Biochemist: The target is the epsilon subunit of DNA polymerase III from Microvirga: MRLTFRGFDVLFVDVEASGLSSASFPIEIGWVLDDEAEPESFLIRPHATWHFDTGWSTQSAAIHGIRPAMLDADGLSVEEACTRLDAATSGRLVVSDAPQHDDWWLGRLYAAAGRRKSWPVGDVERLYGGLAQEAELNPQEAARLLTLVEQIYPHPHRAGPDALRLAKAARVLSDPAFREQIHGQ

The starting minibinder is: MEEYDEEGNRLVAKGKKNGYVLKAAKTDDGEIYLYLYPEDDPDSEYVEPLNMSEEDARKYVERLAKR

Structural biologist: All structures and binding outcomes here are computed predictions, not measurements.

Biochemist: Does the binder with Leu22→Met, Val47→Ile, Asp56→Arg and Arg63→Glu bind more tightly than the starting design?

Structural biologist: No, it is predicted to bind far less tightly. Asp56's salt bridge to target Arg116 gives way to two neighbouring positive charges, a likely cost. Glu63 gains a hydrogen bond to target Ser90, but binder Arg67 loses its salt bridge to target Asp9.

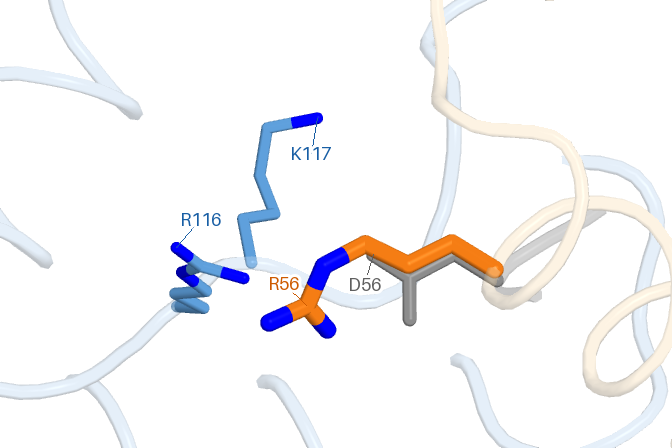
Asp56→Arg beside target Arg116 and Lys117, with the old side chain gray, the new one orange and target residues blue. Throughout, dashed lines are the polar contacts of just the one model drawn; the text follows the consensus of the predictions, so the two can differ.

Biochemist: Do Leu36→Gly, Glu48→Arg, Leu50→Glu and Asp56→Arg raise, lower or preserve binding?

Structural biologist: They sharply lower predicted binding, leaving no reliable placement. Glycine removes the side chain lying against target Phe5, Arg6 and Phe8, while Glu50 puts charge where leucine meets target Pro120. Either could contribute, as could the two charge reversals.

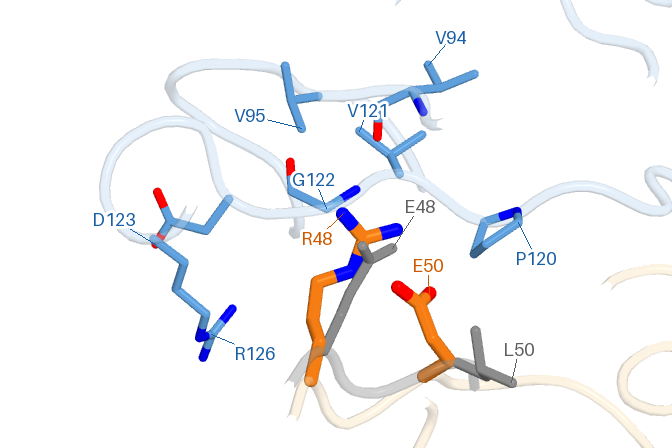
Glu48→Arg and Leu50→Glu, overlaid on the earlier pose, near target Pro120, Gly122 and Arg126.

Biochemist: Is the mutant with Leu22→Glu, Leu36→Arg, Ser53→Ala and Arg67→Gln a gain or a loss?

Structural biologist: Seemingly a large loss, with no convincing complex predicted. Both leucines normally rest against target Phe8, whose nonpolar ring probably makes a poor neighbour for charged replacements.

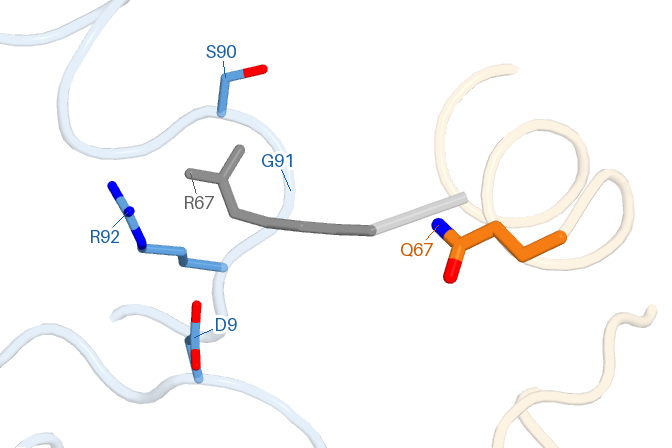
Arg67→Gln, overlaid on the earlier pose, near target Asp9, Ser90 and Arg92.

Biochemist: Does Val47→Ile alone affect binding?

Structural biologist: It doesn't appear to in the prediction. Either side chain on this strand only grazes target Arg126, so the extra carbon presumably has little to offer. The starting design remains the current lead.

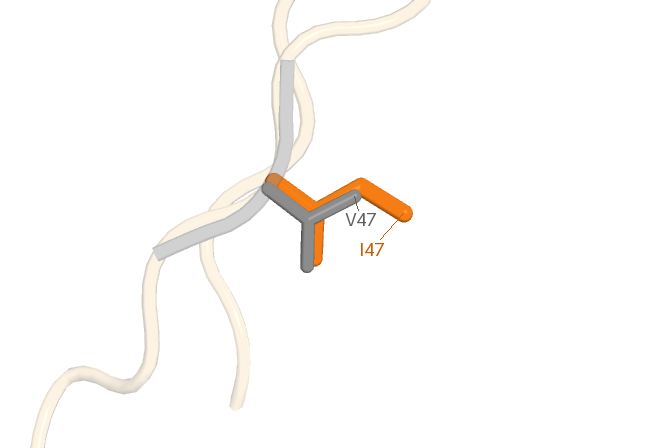
Val47→Ile, with no target residue close enough to draw.

Biochemist: What consequence do Leu36→Lys, Asn51→Gln, Met52→Ser and Asp56→Ile have?

Structural biologist: Predicted binding becomes much weaker, and the binder's position uncertain. Lysine brings charge to the spot beside target Phe5 and Phe8, serine offers target Trp119 and Pro120 little nonpolar surface, and isoleucine cannot form a salt bridge with target Arg116. Their effects can't be separated.

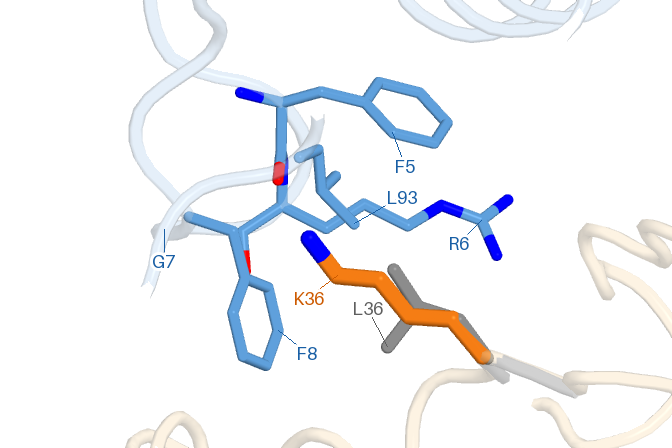
Leu36→Lys, overlaid on the earlier pose, near target Phe5, Arg6 and Phe8.

Biochemist: Does the mutant with Leu34→Tyr, Tyr46→Glu, Ser53→Gln and Asp56→Phe bind more tightly?

Structural biologist: No, far less tightly by prediction, without a dependable docking arrangement. It gives up Tyr46's ring, which lies against target Phe5, Arg126 and Leu127, and the acid facing target Arg116. Both plausibly matter.

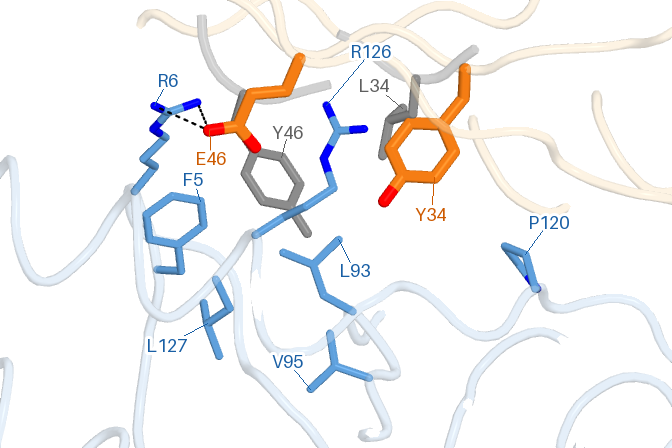
Tyr46→Glu and Leu34→Tyr, with target Phe5, Leu93, Arg126 and Leu127.

Biochemist: Does Met52→Ala raise, lower or preserve binding?

Structural biologist: It preserves predicted binding, and the current lead stays. This loop residue loses target Trp119 and now only brushes Pro120. New contacts may compensate: binder Asp56 meets target Ser118, and binder Tyr60 hydrogen-bonds to the backbone of target Val94.

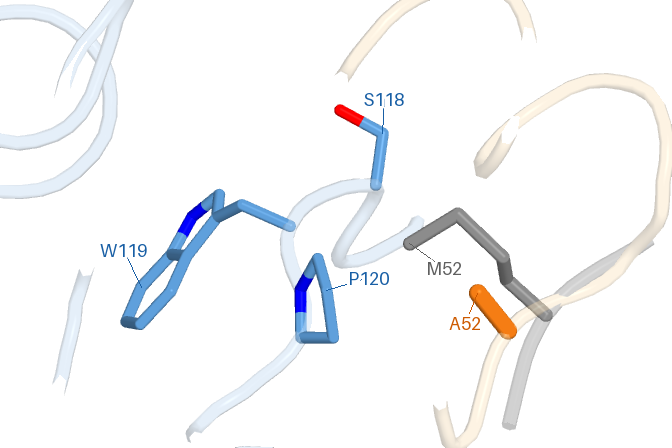
Met52→Ala beside target Ser118, Trp119 and Pro120.

Biochemist: In your view, is Leu36→Ile a gain or a loss?

Structural biologist: A predicted gain, making this the current lead. The strand residue keeps its backbone hydrogen bond to target Arg6 and still nestles against Arg6 and Phe8, but trades target Phe5 for Leu93. Isoleucine is similarly nonpolar but branches nearer the backbone, which may fit this patch better.

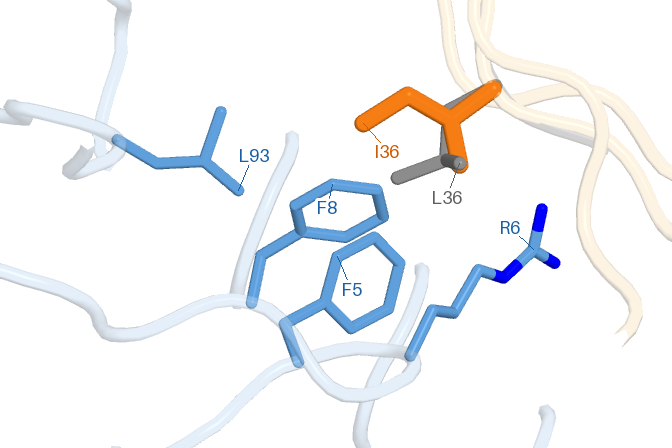
Leu36→Ile among target Phe5, Arg6, Phe8 and Leu93.

Biochemist: With Ile36 carried forward, do Tyr37→Phe, Arg63→Lys, Leu64→Phe and Arg67→Asn affect binding?

Structural biologist: They seem to: predicted binding weakens. Replacing Arg63 and Arg67 removes hydrogen bonds to the target backbone at Ser118 and Ser90 respectively, perhaps because the shorter side chains lack the reach. Phe64 keeps leucine's partners.

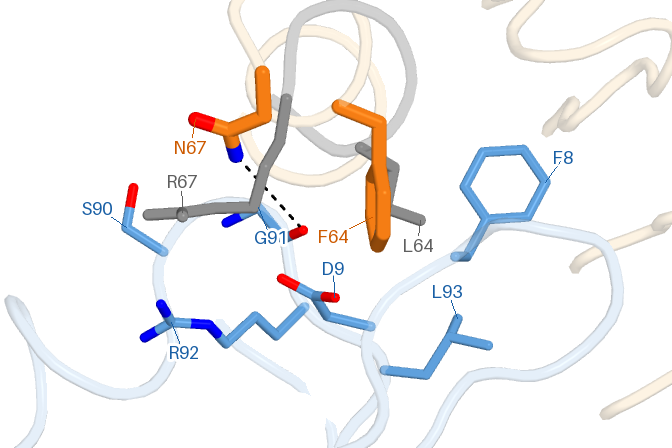
Leu64→Phe and Arg67→Asn near target Phe8, Ser90, Gly91 and Arg92.

Biochemist: What follows from Leu34→Glu, Glu48→Ile, Leu50→Ile and Arg67→Lys?

Structural biologist: Modelled binding becomes much weaker. Both isoleucines keep the existing contacts, but Glu34 places charge near nonpolar target Leu93 and Pro120. Hydrogen bonds from binder Arg67 and Tyr60 to the target backbone at Ser90 and Arg92 also disappear, which may add to the cost.

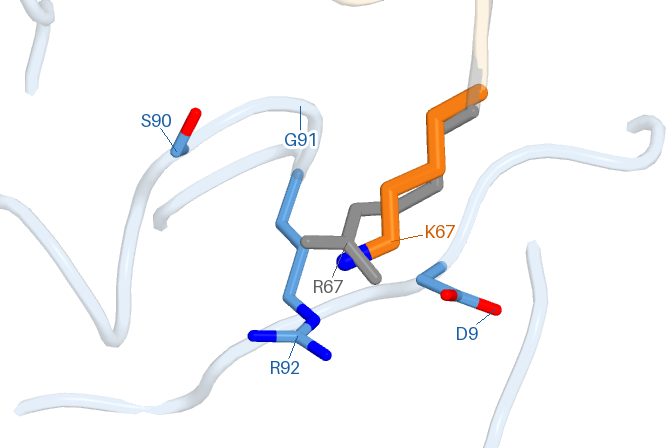
Arg67→Lys near target Asp9, Ser90, Gly91 and Arg92.

Biochemist: Does the mutant with Leu22→Met, Pro38→Val, Arg63→Ala and Leu64→Phe bind more tightly than the current lead?

Structural biologist: No, far less tightly, as modelled. Alanine cannot make Arg63's hydrogen bond to target Ser118. Met22 and Phe64 still touch target Phe8, yet binder Asn18, Ile36 and Ser44 lose hydrogen bonds to target Gly7 or Arg6, suggesting a disturbed fit along that stretch.

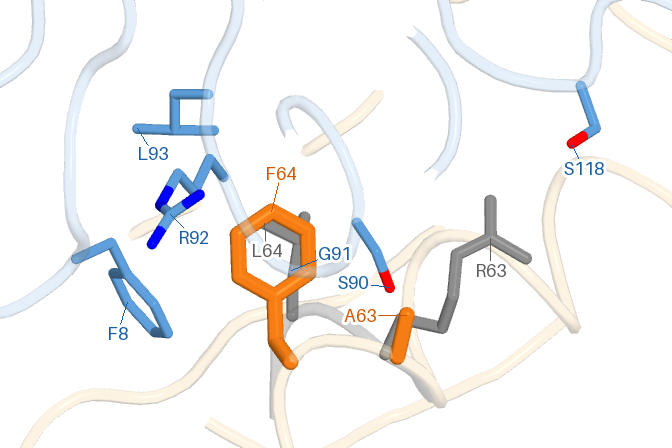
Leu64→Phe and Arg63→Ala near target Phe8, Ser90, Leu93 and Ser118.

Biochemist: Does Leu64→Lys raise, lower or preserve binding?

Structural biologist: It greatly lowers predicted binding, and no trustworthy complex emerges. This helix leucine sits against target Phe8, Gly91, Arg92 and Leu93. Lysine would probably bury a charge among nonpolar groups, close to an already positive arginine.

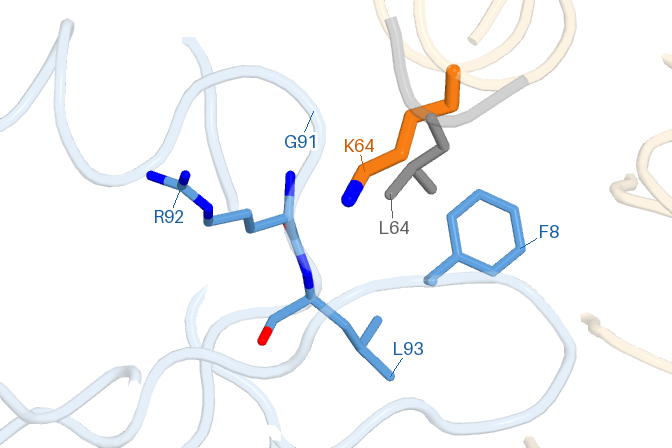
Leu64→Lys with target Phe8, Gly91, Arg92 and Leu93.

Biochemist: Are Lys17→Thr, Tyr20→Phe, Glu48→Met and Met52→Val together a gain or a loss?

Structural biologist: A large predicted loss. All four positions keep their partners, and Met48 adds target Pro120, though binder Arg67 stops leaning on target Arg92. The contacts don't explain a drop this size.

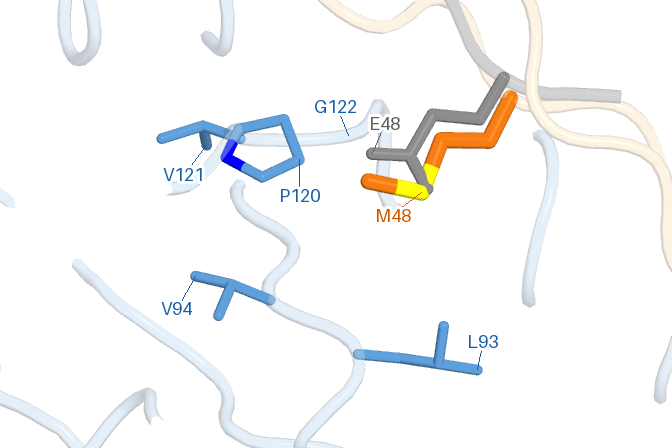
Glu48→Met near target Pro120, Val121 and Gly122.

Biochemist: Do Ile36→Arg, Glu48→Asp, Ser53→Asn and Arg63→Lys affect binding?

Structural biologist: They seem to: computed binding weakens greatly. Arg36 keeps target Leu93 but loses Arg6 and Phe8, and binder Leu64 also parts from that phenylalanine, suggesting a disrupted nonpolar cluster. The shorter Asp48 no longer reaches target Gly122.

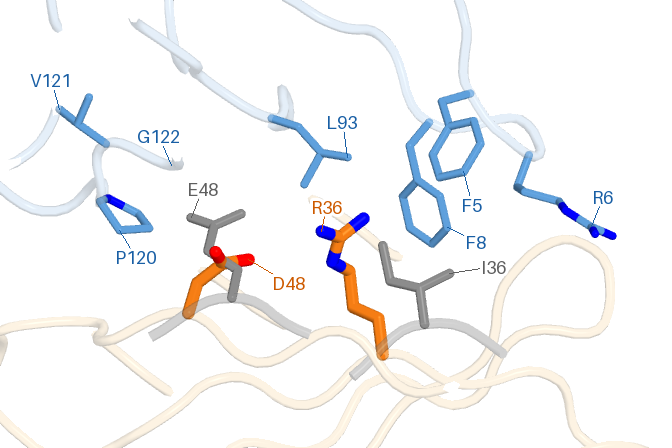
Ile36→Arg and Glu48→Asp with target Arg6, Phe8, Leu93 and Gly122.

Biochemist: What happens with Tyr20→Leu, Pro38→Leu, Asp56→Tyr and Leu64→Val?

Structural biologist: Predicted binding becomes much weaker, and the binder cannot be placed reliably. Tyr56 lacks the charge to pair with target Arg116, Leu20 offers target Arg6 no ring, and valine may underfill the space beside target Phe8 and Leu93.

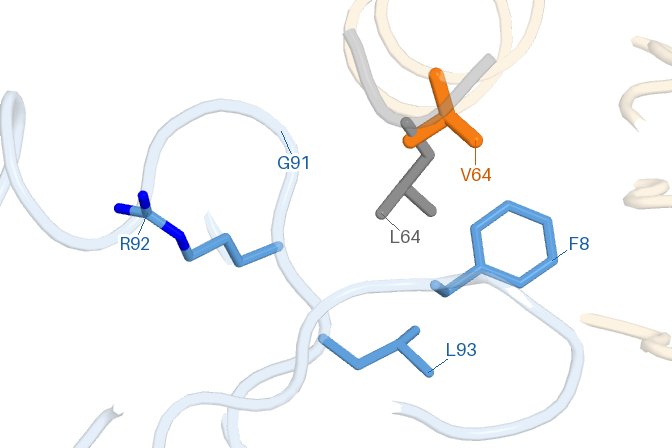
Leu64→Val, overlaid on the earlier pose, near target Phe8, Arg92 and Leu93.

Biochemist: Does the mutant with Ser44→Asp, Tyr46→Phe, Met52→Ile and Ser53→Asp bind more tightly?

Structural biologist: Yes, it is predicted to bind more tightly, and becomes the current lead. In the loops, Asp44 turns serine's hydrogen bond with target Arg6 into a salt bridge, while Asp53 forms one with target Arg116, which serine scarcely reaches. Phe46 keeps target Phe5 and Arg126 and adds Leu127, and Ile52 retains target Trp119 and Pro120. Binder Glu48 also gains a hydrogen bond to the backbone of target Gly122. Charge pairing is a plausible explanation, but no mutation can be credited alone.

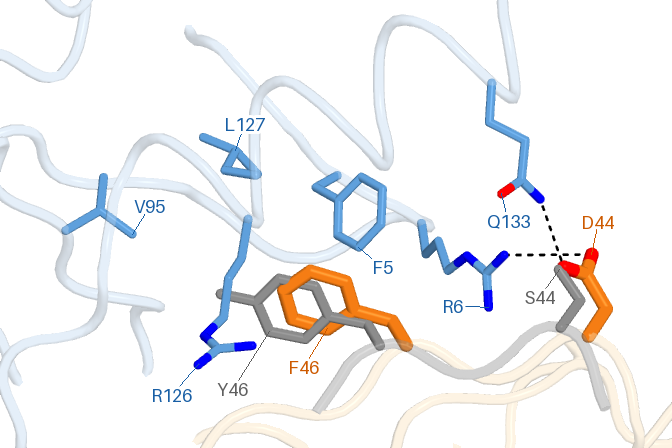
Tyr46→Phe and Ser44→Asp near target Phe5, Arg6, Arg126, Leu127 and Gln133.

Biochemist: On that background, do Val47→Ala, Glu48→Gly, Asp56→Leu and Arg67→Gln raise, lower or preserve binding?

Structural biologist: They lower predicted binding steeply. Leu56 and Gln67 give up salt bridges to target Arg116 and Asp9 respectively, and Gly48 loses target Gly122. These losses seem to outweigh Ala47's new backbone hydrogen bond to target Arg126.

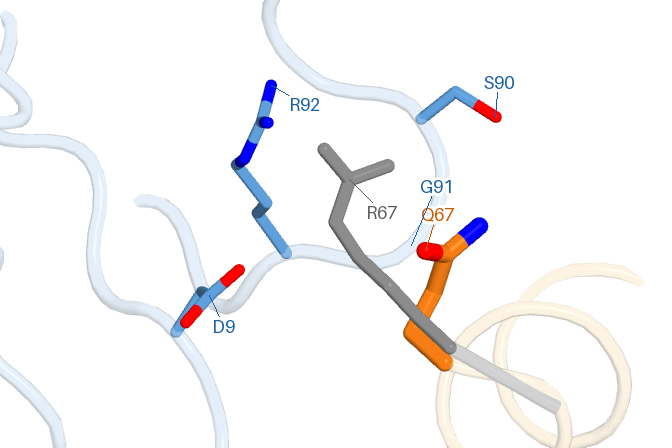
Arg67→Gln beside target Asp9, Ser90, Gly91 and Arg92.

Biochemist: Is combining Asn18→Leu, Ile36→Trp, Phe46→Gln and Tyr60→Met a gain or a loss?

Structural biologist: Seemingly a large loss, with no credible binding arrangement predicted. Leu18 and Met60 lack the polar groups that bond to the target backbone at Gly7 and Arg92. Tryptophan may crowd target Phe8, and glutamine removes the ring beside target Phe5.

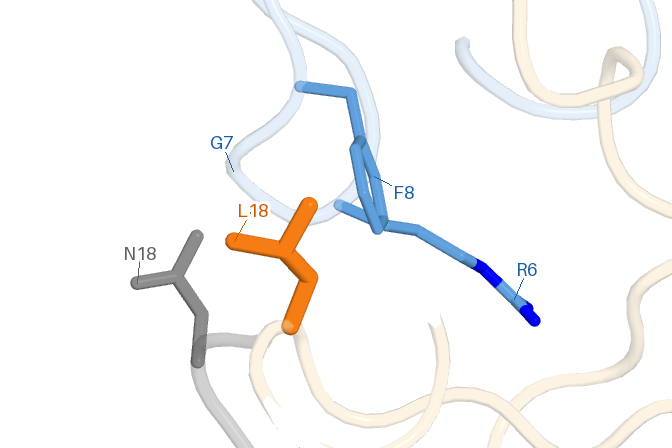
Asn18→Leu, overlaid on the earlier pose, near target Arg6, Gly7 and Phe8.

Biochemist: Which design is best overall?

Structural biologist: The one carrying Leu36→Ile, Ser44→Asp, Tyr46→Phe, Met52→Ile and Ser53→Asp. It is predicted to bind far better than the start, with a confidently modelled interface: MEEYDEEGNRLVAKGKKNGYVLKAAKTDDGEIYLYIYPEDDPDDEFVEPLNIDEEDARKYVERLAKR

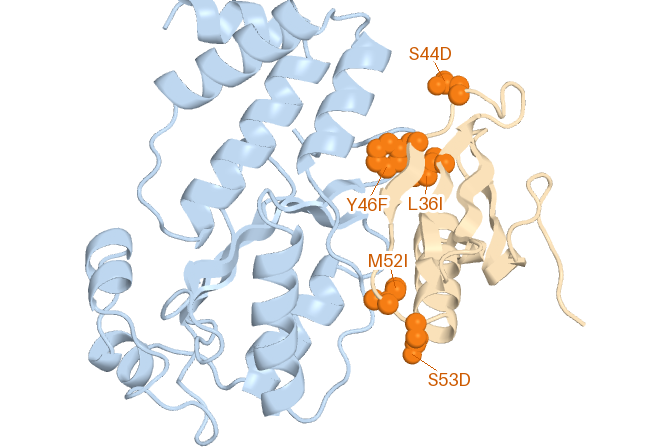
The final complex, with the target pale blue, the binder pale orange and side chains that differ from the start as orange spheres.

Biochemist: What does this target want from a binder?

Structural biologist: The predictions favor well-fitted nonpolar side chains around target Phe8 and Leu93. Single mutations give the clearest evidence: isoleucine beats leucine at binder position 36, and leucine far outperforms lysine at 64. Combined mutations suggest keeping binder Leu22 and an aromatic ring at 46.

Around that core, they favor acids at binder positions 44, 53 and 56, facing target Arg6 and Arg116, and Arg67 facing target Asp9. Binder Asn18, Glu48 and Tyr60 supply hydrogen bonds to the target backbone. These preferences come from grouped changes, so they are less certain. Binder position 47 tolerates isoleucine, and 52 tolerates alanine.

The predictions argue against charge or big size changes in the nonpolar core, a positive residue at binder position 56, and replacements that strip away the surrounding salt bridges and hydrogen bonds.